A binder for this site on the Helicobacter YwqK family antitoxin has to cover a stretch of strands rich in aromatic and aliphatic side chains, with charged and polar groups among them. Burying greasy surface pays, but burying a polar group without a partner costs energy, so the problem is to match both kinds of chemistry at once.

Target sequence: MFQRFFSILCIYTAFLYSSPTCTTIIDETTLQGTCKGILKHGKFIGYHKNGMLAWEVHFKNNILHGKFTHFYPNGNIYFTGFYKNGMLDGSFKQYNQYDEALHANFKKGVLHNWLYTLYDDKKLEALRYYYGKLILQKYLDQ

Starting nanobody: DVQLVESGGGLVQPGGSLRLSCAASESTFSYYFMAWYRQGPGEQRELVAVIMFFGNANYADSVKGRFTISRDNAKNMVYLLMSNLRPEDTAVYYCNRLSRRPWGQGTQVTVSS

Co-folded model of the target and the binder:
């Protein structure tokens, strides 16, 4: 079983050397934001090597809570969604540079309700989940 | 264009195991969802397993507990470890981004004595 990227360990390493700047690492990118005491709280932002925005995430007392967005180096959204108390919850959207998109819904960390795949804004496939269980797969094309 | 190349299929006896691999030909994209599909003779292509960017996975009921999807984001690789294979698992297996066409050539898995 794989450990999640957002483990508590990174939070505790920042504690002993605290400064006005509060940091974390996501996917080899350093994000900076604010601390509420020793706890990460509010928006954290990180950048690509070219200086363009790479990550925006939100924490509530060290726990991912609220909107998150990852960007391509050209500034377009790669994926965006919501965390609630450290678990994916709410709508999720992913895009690529080939006019493909995915719209999904999460509840308490698992896929729940509809997931759609899209090309050029037209839905191609629908998947229906019930708390992580795939209950329907349907092609919507033509 | 990103190309996804499937490999690792073959002939195996019931109860056997195979590990399928999926390689991206271009590494500029890390897709949040990656998936394995399969298509048996005369059937529609069905979703088998999905893995998310941070490693969470979902499975079709028919394979849950027997198949394991995994990913290596650094290598742009996705794997499907298939255990306790059954004749009904015989199909061409396809890897894709959960969001689209076109499909690759796939890799044939045949479960037969």
């Amino acid at each position: 079983m794989f450990q999640r990227f957002f483990s508590i360990l990174c939070i505790y390493t920042a504690f002993l050397y605290s400064s006005p700047t509060c940091t974390t690492i996501i996917d080899e990118t350093t994000l900076q934001g604010t601390c509420k005491g020793i706890l990460k709280h509010g928006k954290f932002i990180g950048y690509h090597k070219n200086g363009m925005l790479a990550w925006e995430v939100h924490f509530k007392n060290n726990i991912l809570h609220g909107k998150f967005t990852h960007f391509y180096p050209n500034g377009n959204i790669y994926f965006t969604g919501f965390y609630k108390n450290g678990m994916l919850d709410g709508s999720f959207k992913q895009y690529n540079q080939y006019d493909e998109a995915l719209h999904a819904n999460f509840k308490k960390g698992v896929l729940h309700n509809w997931l759609y795949t899209l090309y050029d804004d037209k839905k191609l496939e629908a998947l229906r989940y019930y708390y992580g269980k795939l209950i329907l797969q349907k092609y919507l094309d033509q | 264009d990103v190309q996804l190349v499937e490999s690792g299929g073959g002939l195996v006896q019931p109860g056997g195991s195979l590990r399928l691999s999926c390689a991206a030909s271009e590494s500029t994209f890390s897709y949040y969802f990656m998936a394995w599909y399969r298509q048996g003779p005369g059937e529609q292509r069905e979703l088998v397993a999905v893995i998310m960017f941070f490693g969470n996975a979902n499975y079709a009921d028919s394979v849950k507990g027997r198949f394991t999807i995994s990913r290596d984001n650094a290598k742009n690789m996705v794997y499907l470890l298939m255990s306790n294979l059954r004749p009904e698992d015989t199909a061409v297996y396809y890897c894709n981004r959960l969001s689209r066409r076109p499909w690759g050539q796939g890799t044939q898995v045949t479960v037969s004595s």

All structures and outcomes here are computed, not measured: interfaces are modelled and then scored to predict binding. Numbering runs sequentially along each chain rather than by an antibody scheme. Each trial mutates the running best, initially the starting nanobody.

## Trial 1: position 32

Q: In the binder's CDR1, Y32 rests against target F79, L88 and F92 and makes a backbone hydrogen bond to Q94. What does Y to R at position 32 do?

A: Predicted binding is reduced, and the mutation is dropped. No reliable pose emerges, but a charged side chain is probably a poor match for that hydrophobic patch.

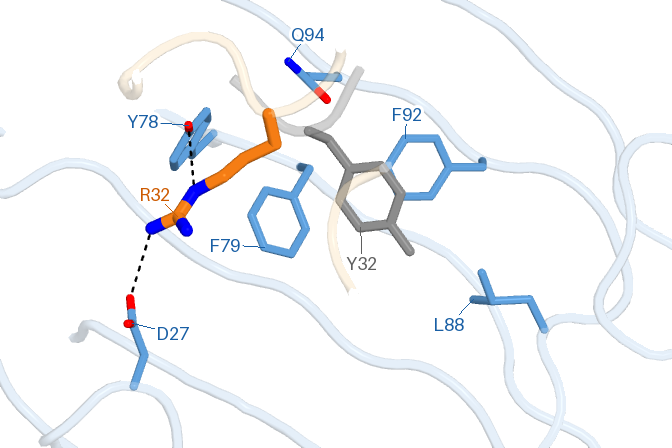
Y to R at position 32, with the old side chain gray, the new one orange, and target residues including F79, L88 and F92 blue. Only one of the repeated predictions is pictured each time, with dashes for its possible hydrogen bonds; the discussion ignores those that don't recur across predictions.

## Trial 2: position 101

Q: Binder R101, in CDR3, only grazes target E100. How does R to W at position 101 fare?

A: Predicted binding is essentially unchanged, so arginine stays. The variant's placement is uncertain; the old contact may simply contribute little.

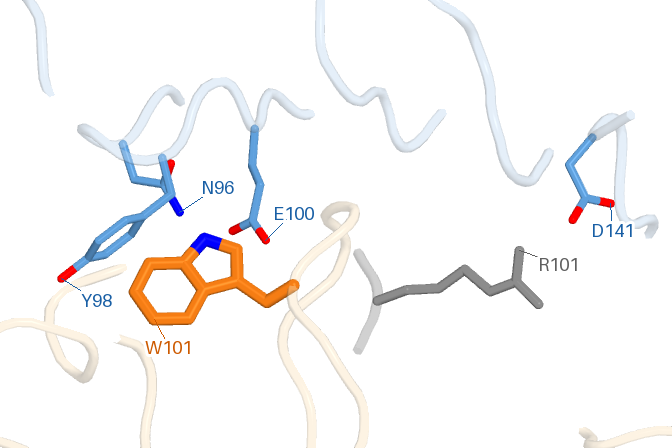
R to W at position 101, laid onto the earlier pose near target Y98, E100 and D141.

## Trial 3: position 53

Q: In CDR2, binder F53 lies against target D27. What follows from F to I at position 53?

A: The calculation has no clear preference, and F53 remains. The new contacts cannot be placed with confidence, but the ring appears dispensable.

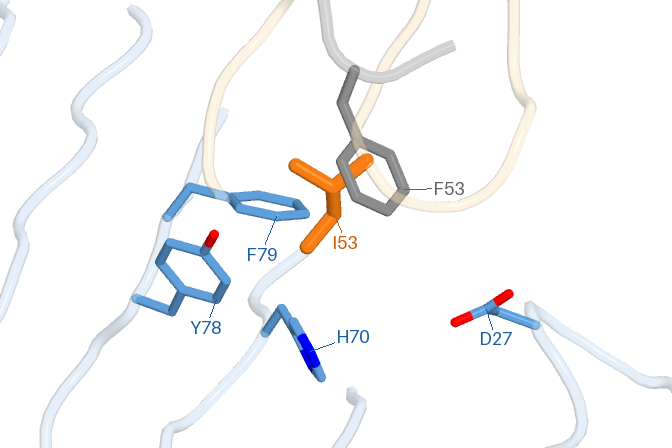
F to I at position 53, with target D27, H70, Y78 and F79.

## Trial 4: positions 32 and 100

Q: Binder Y32 covers target F79, L88 and F92, while binder R100, in CDR3, has no stable partner. What about Y to R at position 32 with R to K at position 100?

A: The pair is disfavored by the calculation and discarded. It gives no dependable pose, and R32, already unfavorable alone, could account for the loss.

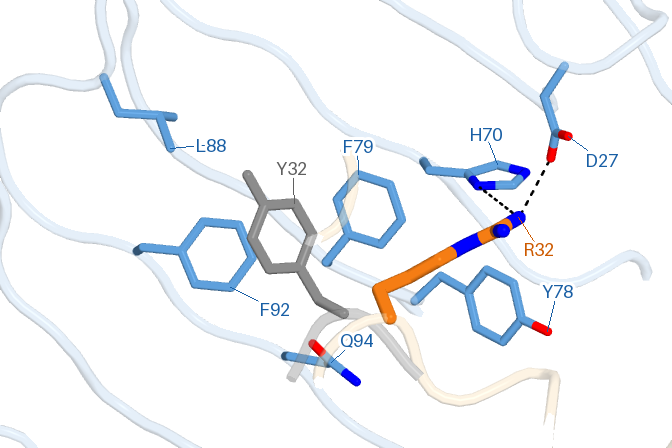
Y to R at position 32, with target F79, L88, F92 and Q94.

## Trial 5: position 101

Q: Binder R101 sits just within reach of target E100. Does R to K at position 101, which keeps the charge, matter?

A: The two are about level by the score, so the running best stands. Lysine brushes E100 just as lightly, which fits a marginal interaction.

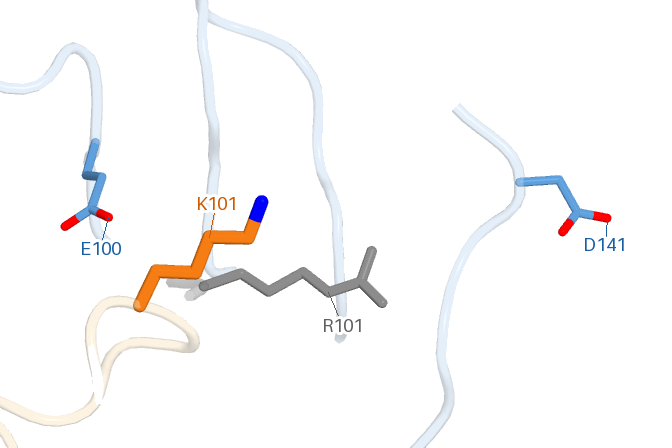
R to K at position 101, beside target E100 and D141.

## Trial 6: position 26

Q: Binder E26, in CDR1, skims target Y98. What is the effect of E to L at position 26?

A: There is no clear predicted gain or loss, and E26 stays. Leucine finds no lasting contact. The pose shifts, bringing binder Y31 against target H70 and Y78 but taking binder Y32 off target F79 and F92, changes that may cancel.

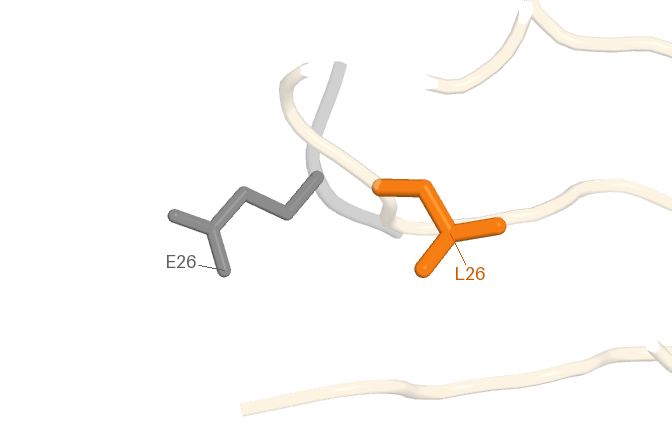
E to L at position 26, with the old binder laid onto the new pose and no target residue close enough to draw.

## Trial 7: position 58

Q: Binder N58, in CDR2, makes glancing contact with target L111. How does N to S at position 58 fare?

A: It is expected to enhance affinity and joins the running best. S58 hydrogen-bonds to target Y129, while binder Y31, Y37 and Q44 gain packing against target Y78, E125 and Y139, respectively. The shorter polar side chain may let the nanobody settle closer.

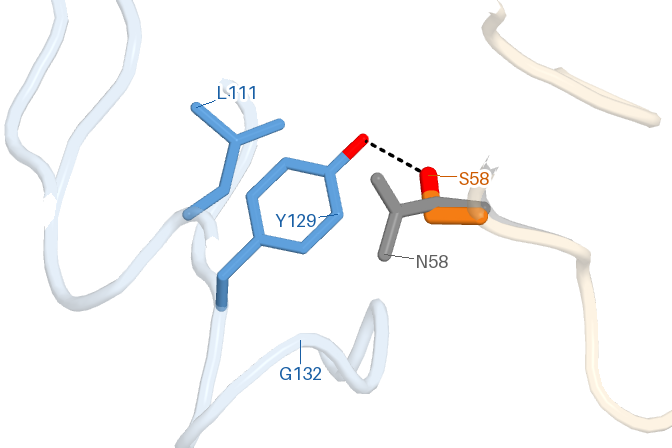
N to S at position 58, with target L111, Y129 and G132.

## Trial 8: positions 31 and 101

Q: Binder Y31, in CDR1, meets target Y78 through packing and a backbone hydrogen bond, and binder R101 grazes target E100. What comes of Y to H at position 31 with R to E at position 101?

A: The predicted loss is large, and neither is kept. No trustworthy pose is available. Histidine may pack less well, and glutamate may repel target E100, but their effects cannot be separated.

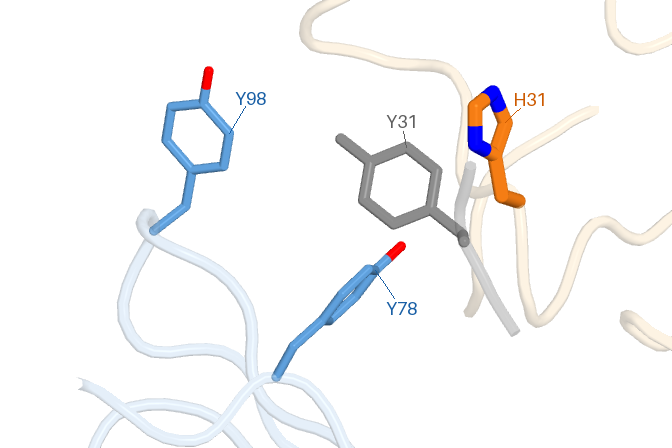
Y to H at position 31, with target Y78 and Y98.

## Trial 9: position 53

Q: Binder F53 now touches target D27, W55 and F79. What does F to S at position 53 do?

A: Predicted binding is about the same, so F53 is retained. Serine holds no contact, and the pose moves: binder Y32 leaves target F79 and F92, while binder L98 gains target L115 and L127. Repacking elsewhere may offset the missing ring.

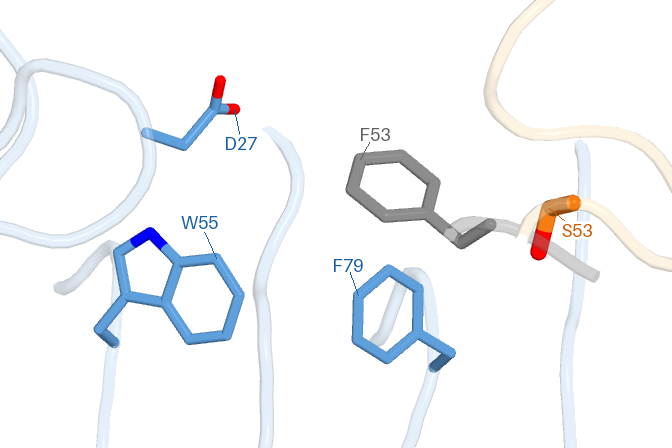
F to S at position 53, with target D27, W55 and F79.

## Trial 10: positions 50 and 59

Q: In CDR2, binder V50 and Y59 lightly touch target Y129 and L134, respectively. What about V to T at position 50 with Y to M at position 59?

A: The variant is inferior by the score and is set aside. Neither new residue steadily engages the target, and binder Y37 loses its hydrogen bond and packing with target E125. One or both original residues may help position their neighbors.

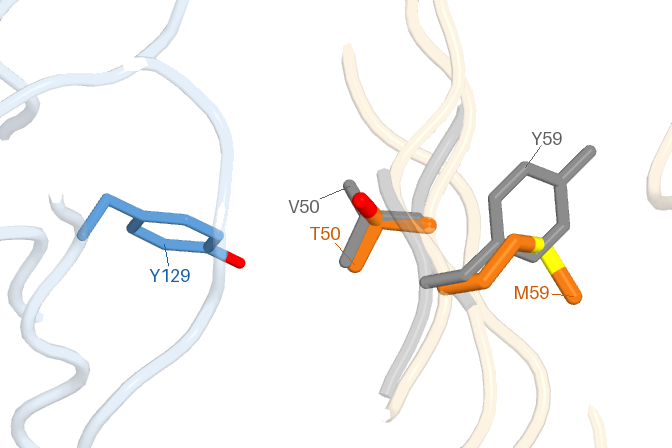
V to T at position 50 and Y to M at position 59, with target Y129.

## Trial 11: positions 29 and 50

Q: Binder F29, in CDR1, leans on target Y72 and Y78, and binder V50 skims target Y129. How does F to M at position 29 fare with V to A at position 50?

A: Together they are expected to reduce affinity, and both are dropped. M29 scarcely reaches target Y78, A50 has no steady partner, and binder Y37 again loses its hydrogen bond to target E125. That repeat hints at a supporting role for V50, though it is not isolated here.

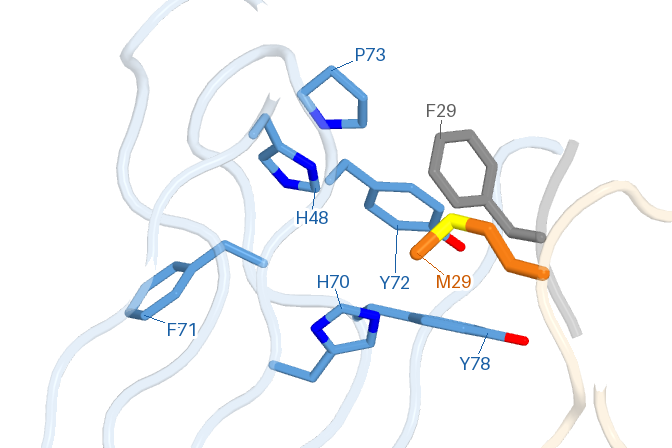
F to M at position 29, with target H70, Y72 and Y78.

## Trial 12: positions 30 and 32

Q: In CDR1, binder S30 and Y32 make backbone hydrogen bonds to target Y78 and Q94, respectively, and Y32 also covers target F79 and F92. What follows from S to R at position 30 with Y to I at position 32?

A: The pair is favored by the calculation and carried forward. R30 forms a salt bridge with target D27, while I32 only brushes target Y78 and Q94. In a shifted pose, binder T28 takes up a backbone hydrogen bond to target Y78, and binder Y31 trades its own for a hydrogen bond to target D27. The charge pairing and reseated loop plausibly help, but neither mutation can be credited alone.

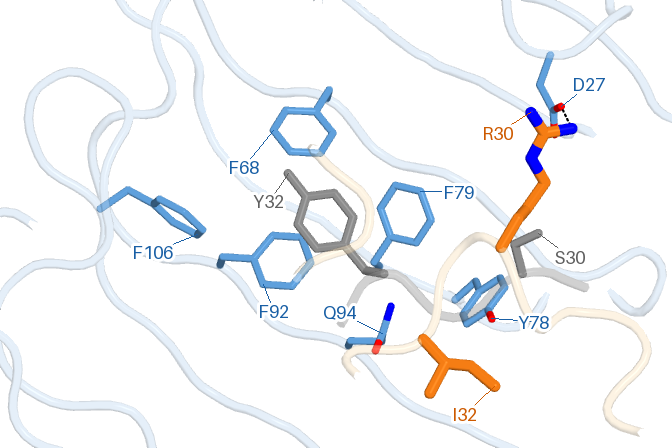
S to R at position 30 and Y to I at position 32, with target D27, Y78, F79, F92 and Q94.

## Trial 13: position 28

Q: Binder T28, in CDR1, now lies against target Y78 and hydrogen-bonds to it through both backbone and side chain. What does T to I at position 28 do?

A: Predicted binding is reduced, so threonine stays. Isoleucine loses hold of Y78, and binder Y31 loses contacts with target F79 and Q94. The threonine hydroxyl probably helps anchor the loop.

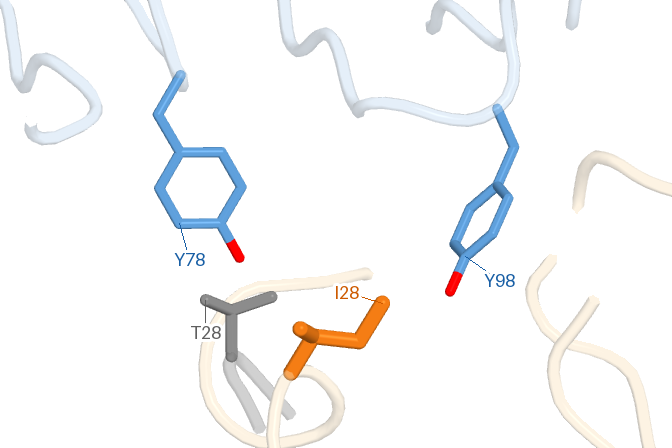
T to I at position 28, with target Y78 and Y98.

## Trial 14: positions 97 and 101

Q: In CDR3, binder R97 rests on target Y98 and forms a salt bridge with target E100, which binder R101 grazes. What about R to K at position 97 with R to G at position 101?

A: The calculation strongly disfavors the pair, which is discarded. K97 keeps the salt bridge but not the packing, and G101 has no stable contact. The pose shifts, costing binder T28 its packing and backbone bond with target Y78. Lysine's narrower tip or glycine's flexibility could be responsible.

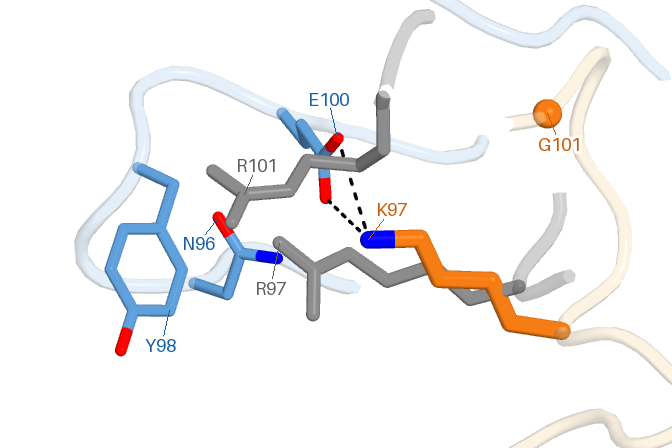
R to K at position 97 and R to G at position 101, with target N96, Y98 and E100.

## Trial 15: positions 54 and 98

Q: Binder F54, in CDR2, contacts target L88, and binder L98, in CDR3, spans target L102 and L115. What comes of F to A at position 54 with L to V at position 98?

A: The result is a predicted loss, leaving the running best as it is. A54 has no steady partner, and V98 keeps only target L102. Valine's shorter reach may be the cost, although the pair leaves that open.

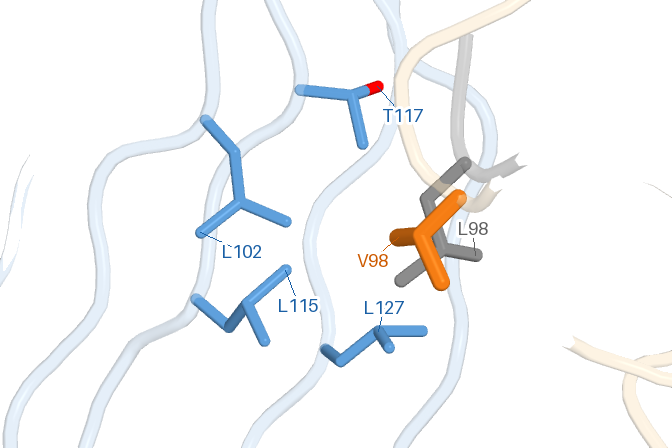
L to V at position 98, with target L102, L115, T117 and L127.

## Trial 16: position 33

Q: Binder F33, in CDR1, nestles among target F92, L102 and L115. How does F to L at position 33 fare?

A: It is far inferior by the score, and F33 stays. Leucine retains only target L102, and binder L98 also loses target L115. This hydrophobic patch seems to need the bulk and flat face of the ring.

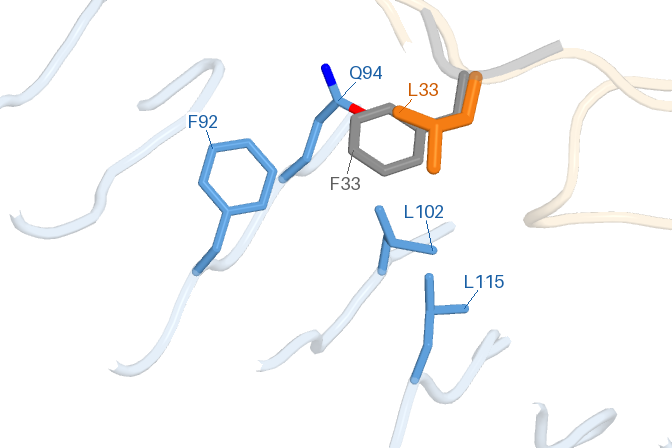
F to L at position 33, with target F92, Q94, L102 and L115.

## Trial 17: position 54

Q: Binder F54 sits against target L88. What is the effect of F to D at position 54?

A: Predicted binding is improved, and the variant becomes the running best. D54 has no steady target contact, so direct interactions do not explain the gain. Binder F53 takes over target L88, and binder F33 and R100 gain target L111 and Y139, respectively, although binder R97 leaves target Y98. Removing the ring may let its neighbors fit better.

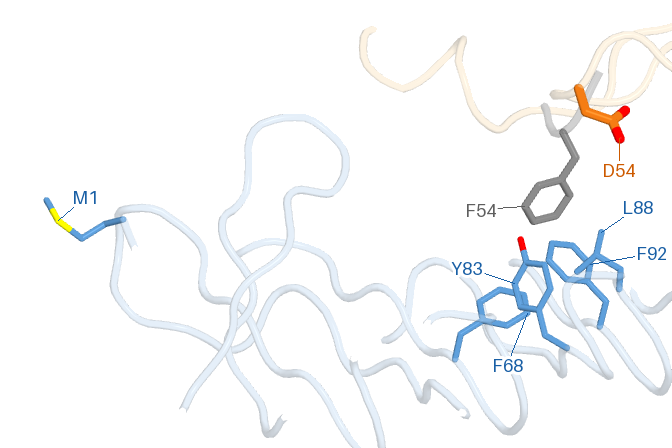
F to D at position 54, with target F68, Y83, L88 and F92.

## The overall best and what the target wants

Best design: DVQLVESGGGLVQPGGSLRLSCAASESTFRYIFMAWYRQGPGEQRELVAVIMFDGNASYADSVKGRFTISRDNAKNMVYLLMSNLRPEDTAVYYCNRLSRRPWGQGTQVTVSS

It carries S to R at position 30, Y to I at position 32, F to D at position 54 and N to S at position 58. It is far superior to the start by the score, and its interface is modelled with confidence.

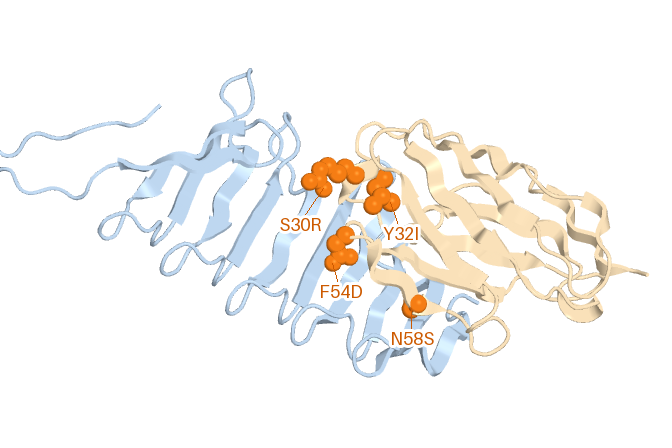
The final complex, with the target pale blue, the binder pale orange and the side chains that differ from the start as orange spheres.

The predictions favor a hydrophobic center built on phenylalanine at binder position 33, facing target F92, L102, L111 and L115. Binder L98 extends that packing, and binder Y31 covers target W55, Y78 and F79, though the evidence for keeping those two comes from paired mutations.

Around the center, they favor matched polar groups: small hydroxyl side chains at binder positions 28 and 58 for target Y78 and Y129, and arginines at 30 and 97 for target D27 and E100. R30 is supported only together with I32, and R97 is replaced only in a pair. Position 54 does better with aspartate than phenylalanine, while the single mutations tried at 26, 53 and 101 change little in the earlier poses.

The calculations argue against leucine at 33, arginine at 32 and a purely greasy replacement for T28. Less directly, they also caution against disturbing V50, a reminder that a residue with little target contact may still support those that carry the interface.